Client: The target is an archaeal acylphosphatase, and the binder is a nanobody.

Target sequence: MKKSIRVYITGNIQGIYFRSFIKENSERYNVKGFVRNLEDGRVEVFLEGNSEDVNKMIEVCKIGPKNAQVRDVQTKQEKFQDFKNFKVLHI

Starting design: EVQLVESGGGLVQPGRSLTLSCAASGFTVSEFLMGWYRQAPGKQRELVAAIFEEYSRYADSVKGRFTISRDNAKNSIYLQMNSLRPEDTALYYCAAKEPGAVEPQYWGQGTQVTVSS

Structure prediction before any mutation:
């Protein structure tokens, strides 16, 4: 079953390494969507794919890379958007 | 039936090491987010370390001293605890969470670690 989840991440997480970490893992799990920094300091991740793969990706977001401080992760279910790849968005 | 059985706790002097083990049955540890939690008297249970696939995370209070690991062949996880301090004294629990779940679904009975002179 496919699902689409919007994820908001709070923490010390806006470096390029955090977004690259998310992209690399999304590609590994065959999850589509995007990651971008928000002006309020959060990171927004859109995850779309098989439910099991998206669930794994959410756990990866909660863990983060070694040097990141992930303080909070909020999720929201979204309508299927039919993303074809995973992109790091700027701005 | 799902079971998590912790072992390896004991009484040790400050600065020494212990290794905790958690043997799992009824599910495959590599498919779950596995974790070690601890609860000291009068305190809330807190996450000590978690492992999911090749990724691991530690509480700030234990970084550099504790190491979580997983052995898929033995369906087990471990916690190597080095440079133990009196404040590490607690009941240590193994827990398992399905990816996407809010909280762990399965808990062990716990193994006591006491760090005292």
């Amino acid at each position: 079953m496919k699902k689409s989840i919007r994820v908001y991440i709070t923490g010390n997480i806006q470096g390029i390494y955090f977004r690259s970490f998310i992209k690399e893992n999304s590609e590994r799990y065959n999850v589509k969507g995007f990651v971008r920094n928000l002006e309020d300091g959060r990171v927004e991740v859109f995850l779309e794919g098989n439910s099991e793969d998206v669930n794994k990706m959410i756990e990866v977001c909660k863990i983060g890379p070694k040097n990141a401080q992930v303080r909070d992760v909020q999720t929201k279910q979204e309508k299927f958007q039919d993303f074809k790849n995973f992109k790091v968005l700027h701005i | 039936e799902v079971q998590l059985v912790e072992s390896g706790g004991g009484l040790v002097q400050p600065g020494r090491s212990l290794t905790l083990s958690c043997a799992a049955s009824g599910f495959t540890v590599s498919e779950f987010l596995m974790g070690w939690y601890r609860q000291a008297p009068g305190k809330q249970r807190e996450l000590v370390a978690a492992i999911f696939e090749e990724y691991s995370r530690y509480a700030d209070s234990v970084k550099g001293r504790f190491t979580i690991s997983r052995d898929n062949a033995k369906n087990s996880i471990y916690l190597q605890m080095n440079s133990l301090r009196p404040e590490d004294t607690a009941l240590y629990y193994c827990a398992a969470k399905e990816p996407g779940a809010v909280e762990p679904q399965y808990w062990g009975q716990g193994t006591q670690v006491t760090v005292s002179s």

How does the starting design sit on the target?

Consultant: It has no reliably predicted placement, so its contacts are unknown. All structures and binding outcomes here come from computation rather than measurement. Residues are numbered sequentially along each chain, without an antibody numbering scheme.

Client: The first step changes the binder's arginine 57 to aspartate, in CDR2. What happens?

Consultant: The variant ranks worse, so the starting design stays. The edit reverses a charge, but with neither design placed reliably, contacts cannot explain the result.

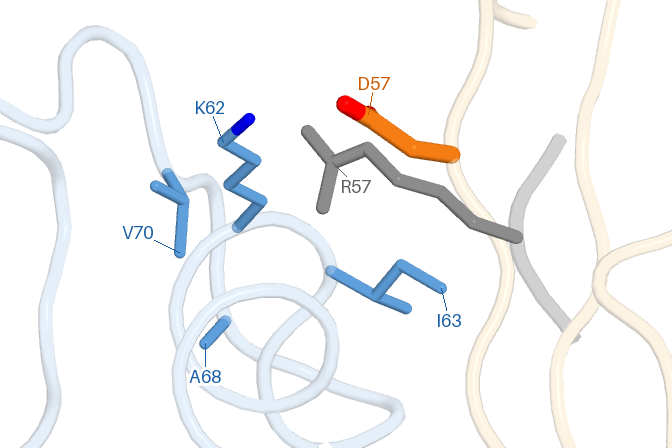
Arginine 57 to aspartate, with the old side chain in gray, the new one in orange, and target Lys62, Ile63, Ala68 and Val70 in blue. Each close-up shows one of several predicted models, with close polar atoms joined by dashes; the description keeps to bonds found in a majority of the models.

Client: What about proline 99 to histidine with glycine 100 to leucine, in CDR3?

Consultant: Predicted binding is weaker, and both edits are dropped. The placement remains uncertain. Proline and glycine both influence backbone shape, so either replacement might disturb the loop.

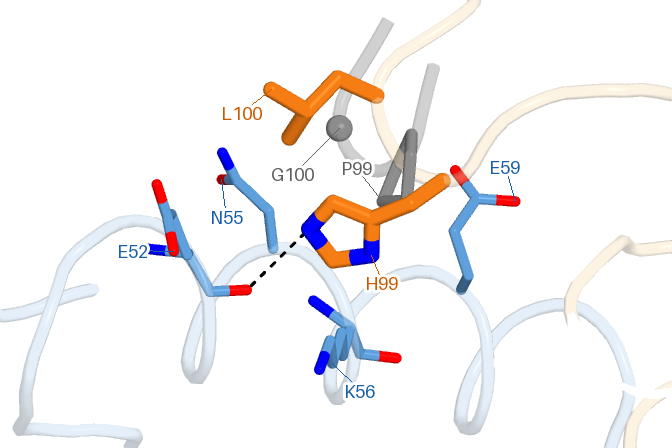
Proline 99 to histidine and glycine 100 to leucine, with target Glu52, Asn55, Lys56 and Glu59.

Client: And tyrosine 55 to phenylalanine with arginine 57 to lysine, in CDR2?

Consultant: This ranks far better and becomes the best design so far. The binder now has a defined position. Its Phe55 rests against target Phe21, Asn25, Val60 and Ile63, while its Lys57 lies against target Ile63 and hydrogen-bonds to the target backbone at Lys62 and Val70. A ring without a hydroxyl may suit that mostly hydrophobic patch, and lysine's amine suits backbone carbonyls, but neither edit can be credited alone.

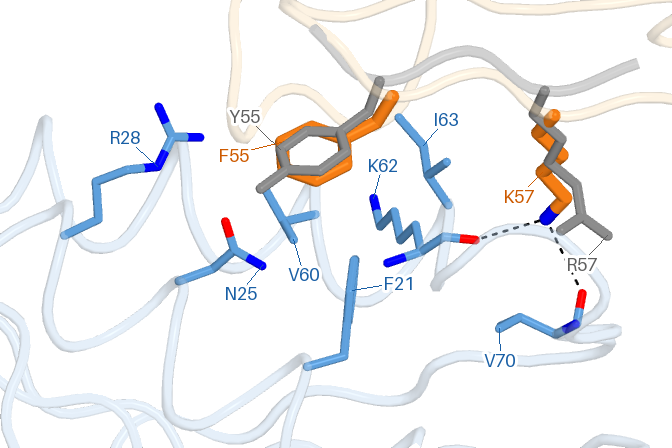
Tyrosine 55 to phenylalanine and arginine 57 to lysine, with target Phe21, Asn25, Val60, Lys62, Ile63 and Val70.

Client: Next is glycine 100 to glutamate. What does the glycine touch, and how does the edit fare?

Consultant: Its backbone hydrogen-bonds to target Glu59. With glutamate, predicted affinity is far lower, so glycine stays. The binder loses its defined position, perhaps because the side chain crowds the loop or brings negative charge near target Glu59.

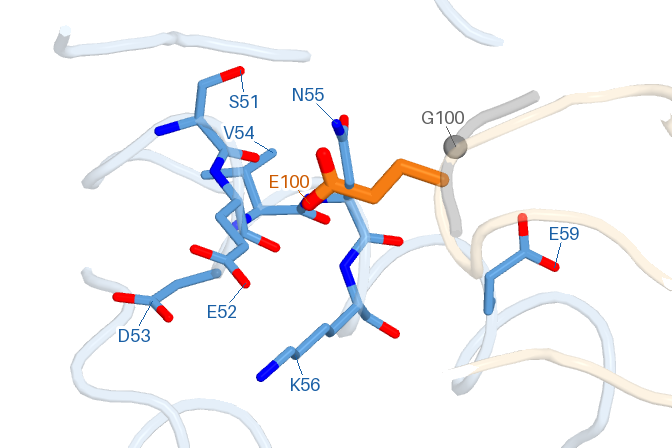
Glycine 100 to glutamate, overlaid on the earlier design's pose, with target residues including Asn55, Lys56 and Glu59.

Client: In CDR2, Glu53 forms a salt bridge with target Arg28, and both hydrogen-bonds to and leans on target Tyr29. What does glutamate 53 to phenylalanine do?

Consultant: It ranks far worse and is set aside. No dependable placement emerges. Phenylalanine could offer packing, but its ring cannot replace the salt bridge or hydrogen bond, which probably explains the drop.

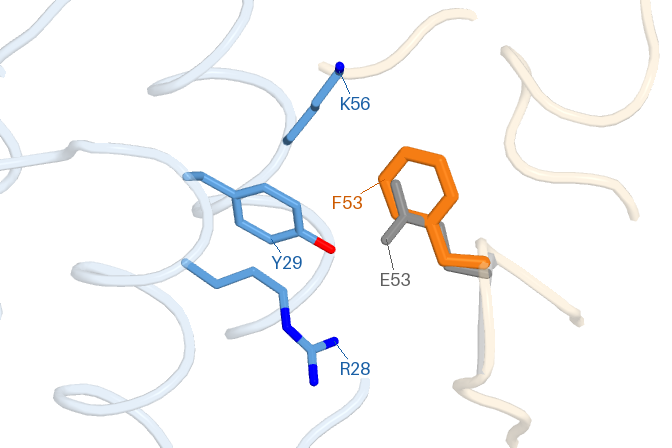
Glutamate 53 to phenylalanine, with target Arg28, Tyr29 and Lys56.

Client: How about glycine 100 to serine, where the binder's backbone meets target Glu59?

Consultant: Predicted binding is much weaker, the placement is uncertain, and glycine remains. Since a small neutral residue also does poorly, charge alone is an unlikely explanation. The loop may need glycine's tiny size or unusual backbone angles.

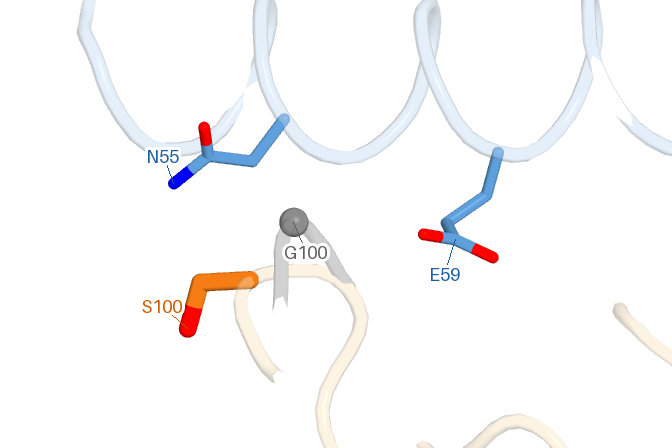
Glycine 100 to serine, with target Asn55 and Glu59.

Client: And glutamate 53 to asparagine, at the contact with target Arg28 and Tyr29?

Consultant: That ranks far worse and is dropped, with no clear binding arrangement. Asparagine can form hydrogen bonds but is shorter and uncharged, so polarity alone seems insufficient.

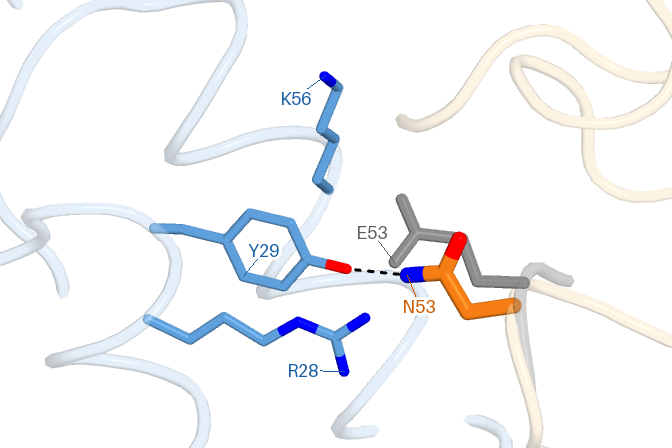
Glutamate 53 to asparagine, with target Arg28, Tyr29 and Lys56.

Client: At that same contact, what comes of glutamate 53 to valine?

Consultant: Predicted affinity is much lower, and the binder again cannot be placed reliably. Glutamate stays. Aromatic, polar and small hydrophobic replacements all fall short, suggesting that this position needs negative charge with enough reach.

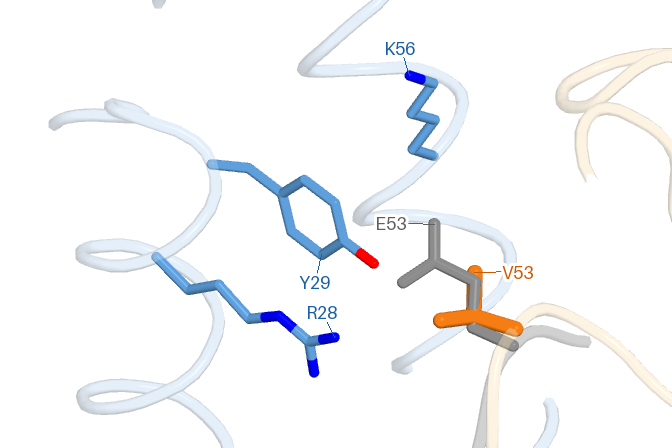
Glutamate 53 to valine, with target Arg28, Tyr29 and Lys56.

Client: The binder's Glu54 also forms a salt bridge with target Arg28, while its Ala101, in CDR3, grazes target Glu59 and Lys62. What about glutamate 54 to tyrosine with alanine 101 to tryptophan?

Consultant: The pair ranks worse and is not kept. Tyrosine lies against target Arg28, and tryptophan only brushes target Glu59. Losing the salt bridge is a plausible cost, though tryptophan's bulk could also contribute.

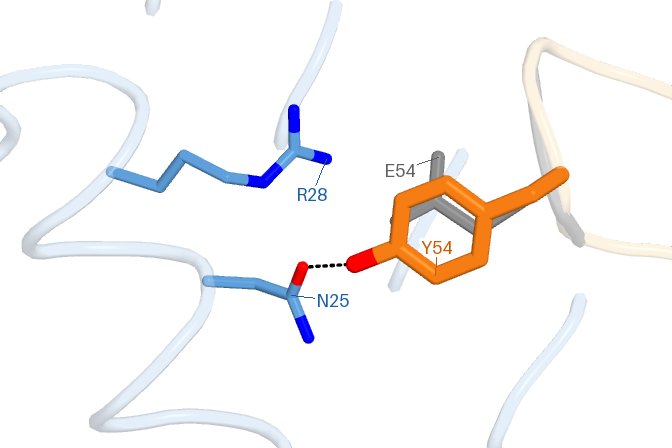
Glutamate 54 to tyrosine, with target Asn25 and Arg28.

Client: In CDR2, Ser56 makes only slight contact with target Ile63. How does serine 56 to isoleucine compare?

Consultant: Predicted binding is stronger, making this the best design so far. Isoleucine also only skims target Ile63, so the contacts do not explain the gain.

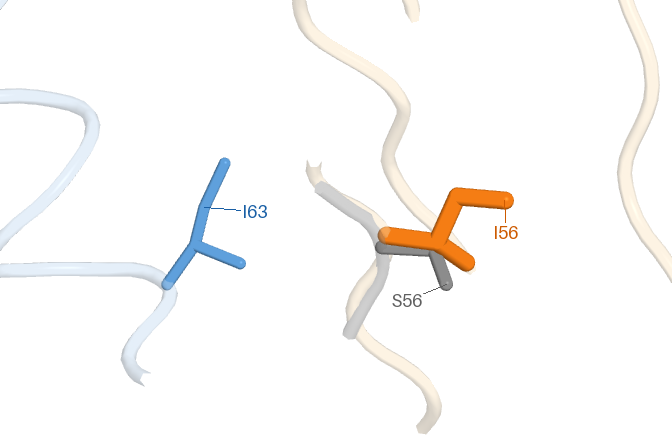
Serine 56 to isoleucine, with target Ile63.

Client: In CDR1, Leu33 sits against target Glu59. What follows from leucine 33 to threonine?

Consultant: It ranks better and is carried forward. Threonine keeps the packing and adds a hydrogen bond to target Glu59, whose carboxylate probably prefers a hydroxyl neighbor to a hydrocarbon. CDR3 adjusts too: its Pro99 moves from target Asn55 and Lys56 to target Glu59, and its Gly100 and Ala101 gain backbone hydrogen bonds to target Lys62.

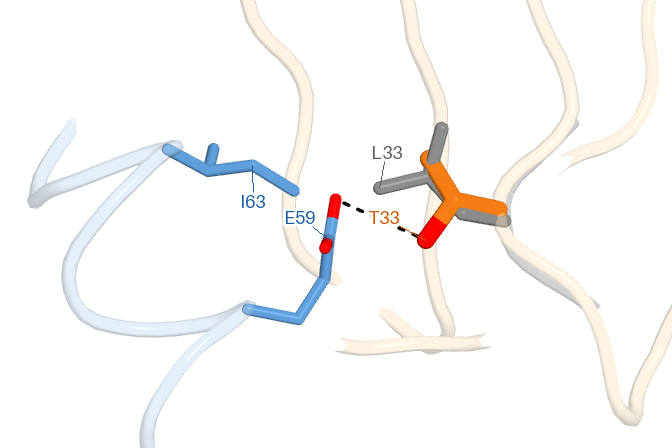
Leucine 33 to threonine, with target Glu59 and Ile63.

Client: In CDR3, Val102 scarcely reaches target Lys62. What about valine 102 to aspartate?

Consultant: Predicted affinity is higher, and this becomes the best design so far. Aspartate forms a salt bridge with target Lys62. Turning a marginal contact into a pair of opposite charges is the likely benefit.

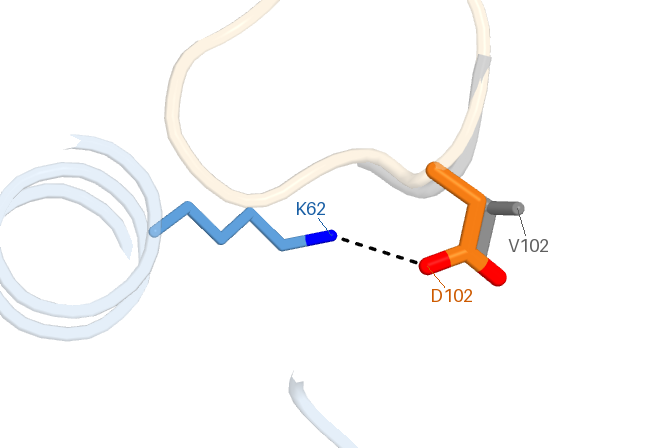
Valine 102 to aspartate, with target Lys62.

Client: The binder's Thr33 has both packing and a hydrogen bond with target Glu59. How does threonine 33 to isoleucine fare?

Consultant: This step ranks worse, so threonine stays. Isoleucine retains only the packing. The binder's Pro99 returns to target Asn55 and Lys56, and its Ala101 and Asp102 lose their bonds to target Lys62. Isoleucine branches like threonine yet behaves like leucine here, suggesting that the hydroxyl helps position CDR3.

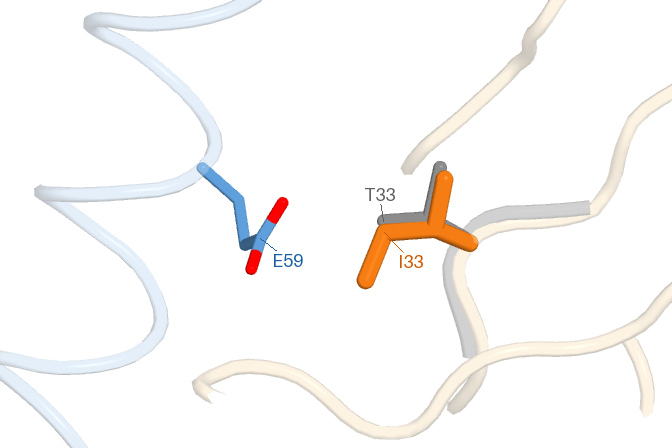
Threonine 33 to isoleucine, with target Glu59.

Client: Now take glutamate 54 to glutamine with lysine 57 to aspartate. The glutamate pairs with target Arg28, and the lysine contacts target Lys62, Ile63 and Val70. What results?

Consultant: Predicted binding is far weaker, and neither edit is kept. The placement becomes uncertain. Glutamine cannot form the salt bridge, and aspartate cannot donate hydrogen bonds to backbone carbonyls, so either or both may be responsible.

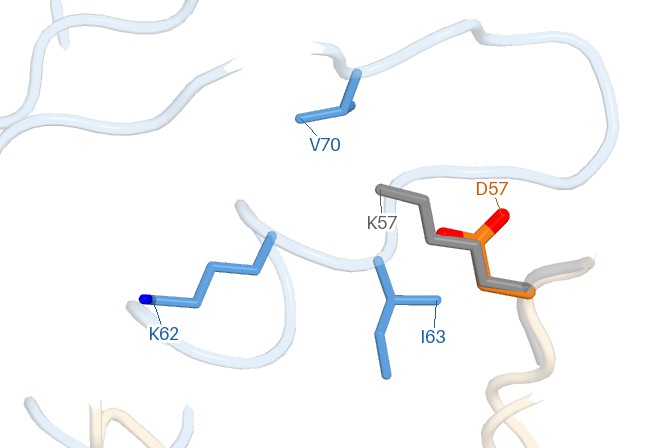
Lysine 57 to aspartate, overlaid on the earlier design's pose, with target Lys62, Ile63 and Val70.

Client: The binder's Pro99 rests on target Glu59. What does proline 99 to leucine do?

Consultant: It ranks about the same, so proline remains. Leucine contacts target Asn55 as well as Glu59, while the binder's Thr33 loses its packing against that glutamate. These changes may offset each other.

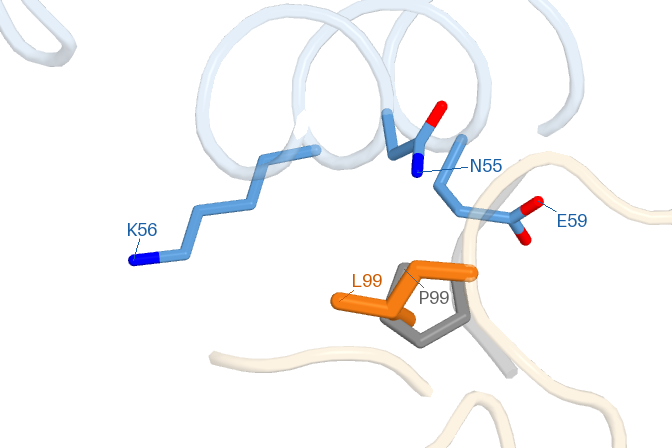
Proline 99 to leucine, with target Asn55, Lys56 and Glu59.

Client: What about phenylalanine 55 to leucine with aspartate 102 to glycine? The ring touches target Phe21, Asn25, Val60 and Ile63, and the aspartate pairs with target Lys62.

Consultant: Predicted affinity is lower, and both are dropped. Leucine keeps the hydrophobic partners but misses target Asn25, while glycine hardly meets target Lys62. The cost could come from reduced packing, the lost salt bridge, or both.

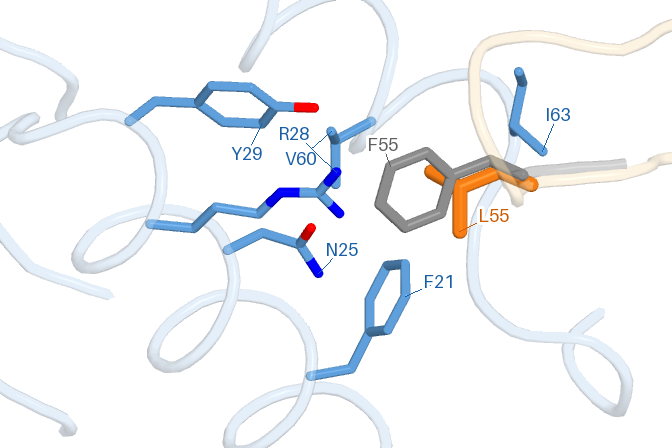
Phenylalanine 55 to leucine, with target residues including Phe21, Asn25, Val60 and Ile63.

Client: And phenylalanine 55 to valine alone, on that same patch?

Consultant: It ranks far worse, so phenylalanine stays. Valine reaches only target Phe21 and Ile63, and the binder's neighboring Glu54 loses its salt bridge with target Arg28. A hydrophobic side chain apparently also needs enough size to cover this patch.

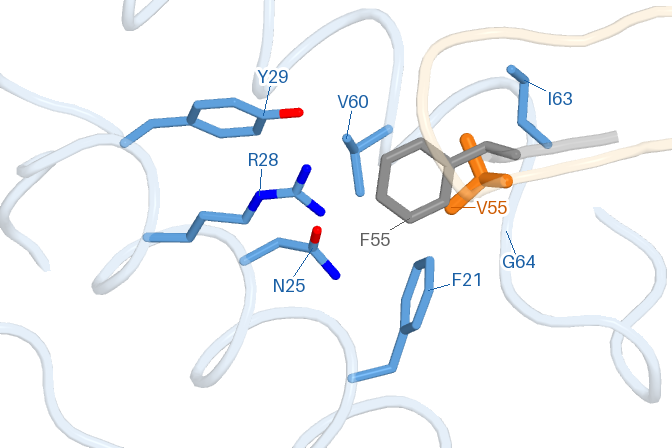
Phenylalanine 55 to valine, with target residues including Phe21, Asn25, Arg28, Val60 and Ile63.

Client: How does aspartate 102 to leucine compare, at the salt bridge with target Lys62?

Consultant: Predicted binding is weaker, and aspartate is retained. Leucine merely grazes that lysine, as valine does, which supports the idea that charge matters here.

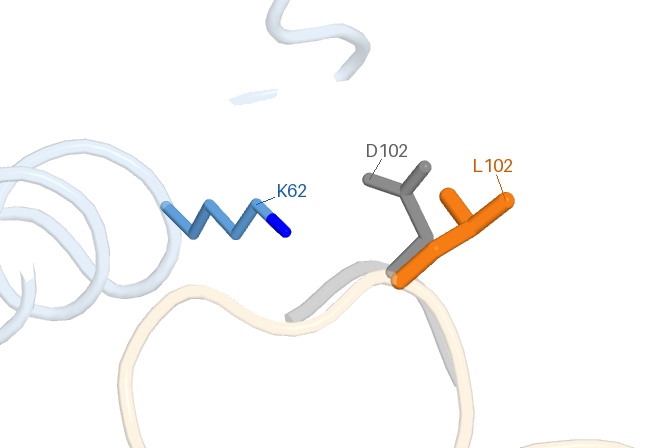
Aspartate 102 to leucine, with target Lys62.

Client: What about threonine 33 to histidine with aspartate 102 to glutamate, at the hydrogen bond to target Glu59 and the salt bridge to target Lys62?

Consultant: Together they rank far worse and are set aside. Histidine lies against target Glu59 without the hydrogen bond, and the binder's Pro99 shifts from there to target Asn55. The new glutamate only brushes target Lys62 and Thr75. Geometry seems to matter alongside charge, though the two edits' effects cannot be separated.

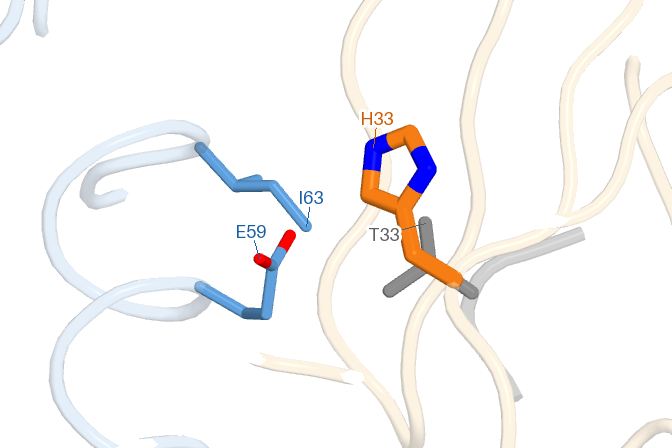
Threonine 33 to histidine, with target Glu59 and Ile63.

Client: Which design is best overall?

Consultant: It combines leucine 33 to threonine, tyrosine 55 to phenylalanine, serine 56 to isoleucine, arginine 57 to lysine and valine 102 to aspartate. It ranks far better than the start and has a confidently predicted interface, mostly on the target's helices.

Final design: EVQLVESGGGLVQPGRSLTLSCAASGFTVSEFTMGWYRQAPGKQRELVAAIFEEFIKYADSVKGRFTISRDNAKNSIYLQMNSLRPEDTALYYCAAKEPGADEPQYWGQGTQVTVSS

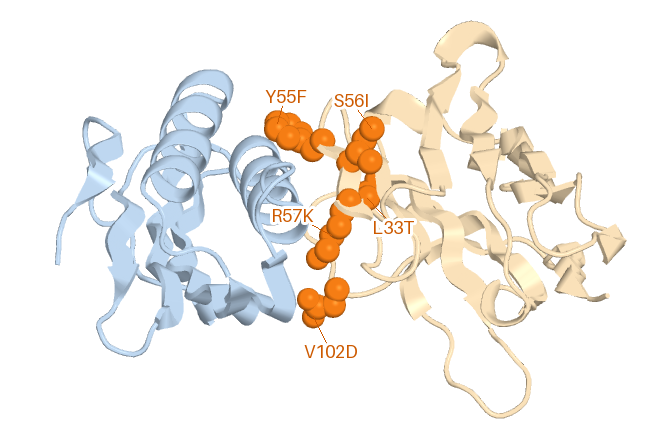
The whole final complex, with the target in pale blue, the binder in pale orange, and side chains that differ from the start as orange spheres.

Client: So what does this target want from a binder?

Consultant: The predictions favor a hydrophobic center surrounded by well-placed polar partners. In CDR2, that means phenylalanine at 55 against target Phe21, Asn25, Val60 and Ile63, glutamates at 53 and 54 for target Arg28, and lysine at 57 for the target backbone. Isoleucine is preferred to serine at binder position 56, for unclear reasons.

Around target Glu59 and Lys62, they favor a binder with threonine's hydroxyl at 33, glycine at 100 and aspartate at 102, supported by backbone hydrogen bonds from 100 and 101. The binder's Phe52 also lies against target Lys56 and Glu59, and its Lys97 pairs with target Glu59 despite the like charge of target Lys62 nearby, but no step tests either position. Binder position 99 tolerates leucine.

On the binder, the predictions argue against removing the negative charge at 53 or 102, and possibly 54, making 57 acidic, shrinking 55, placing a purely hydrophobic residue at 33, or adding a side chain at 100.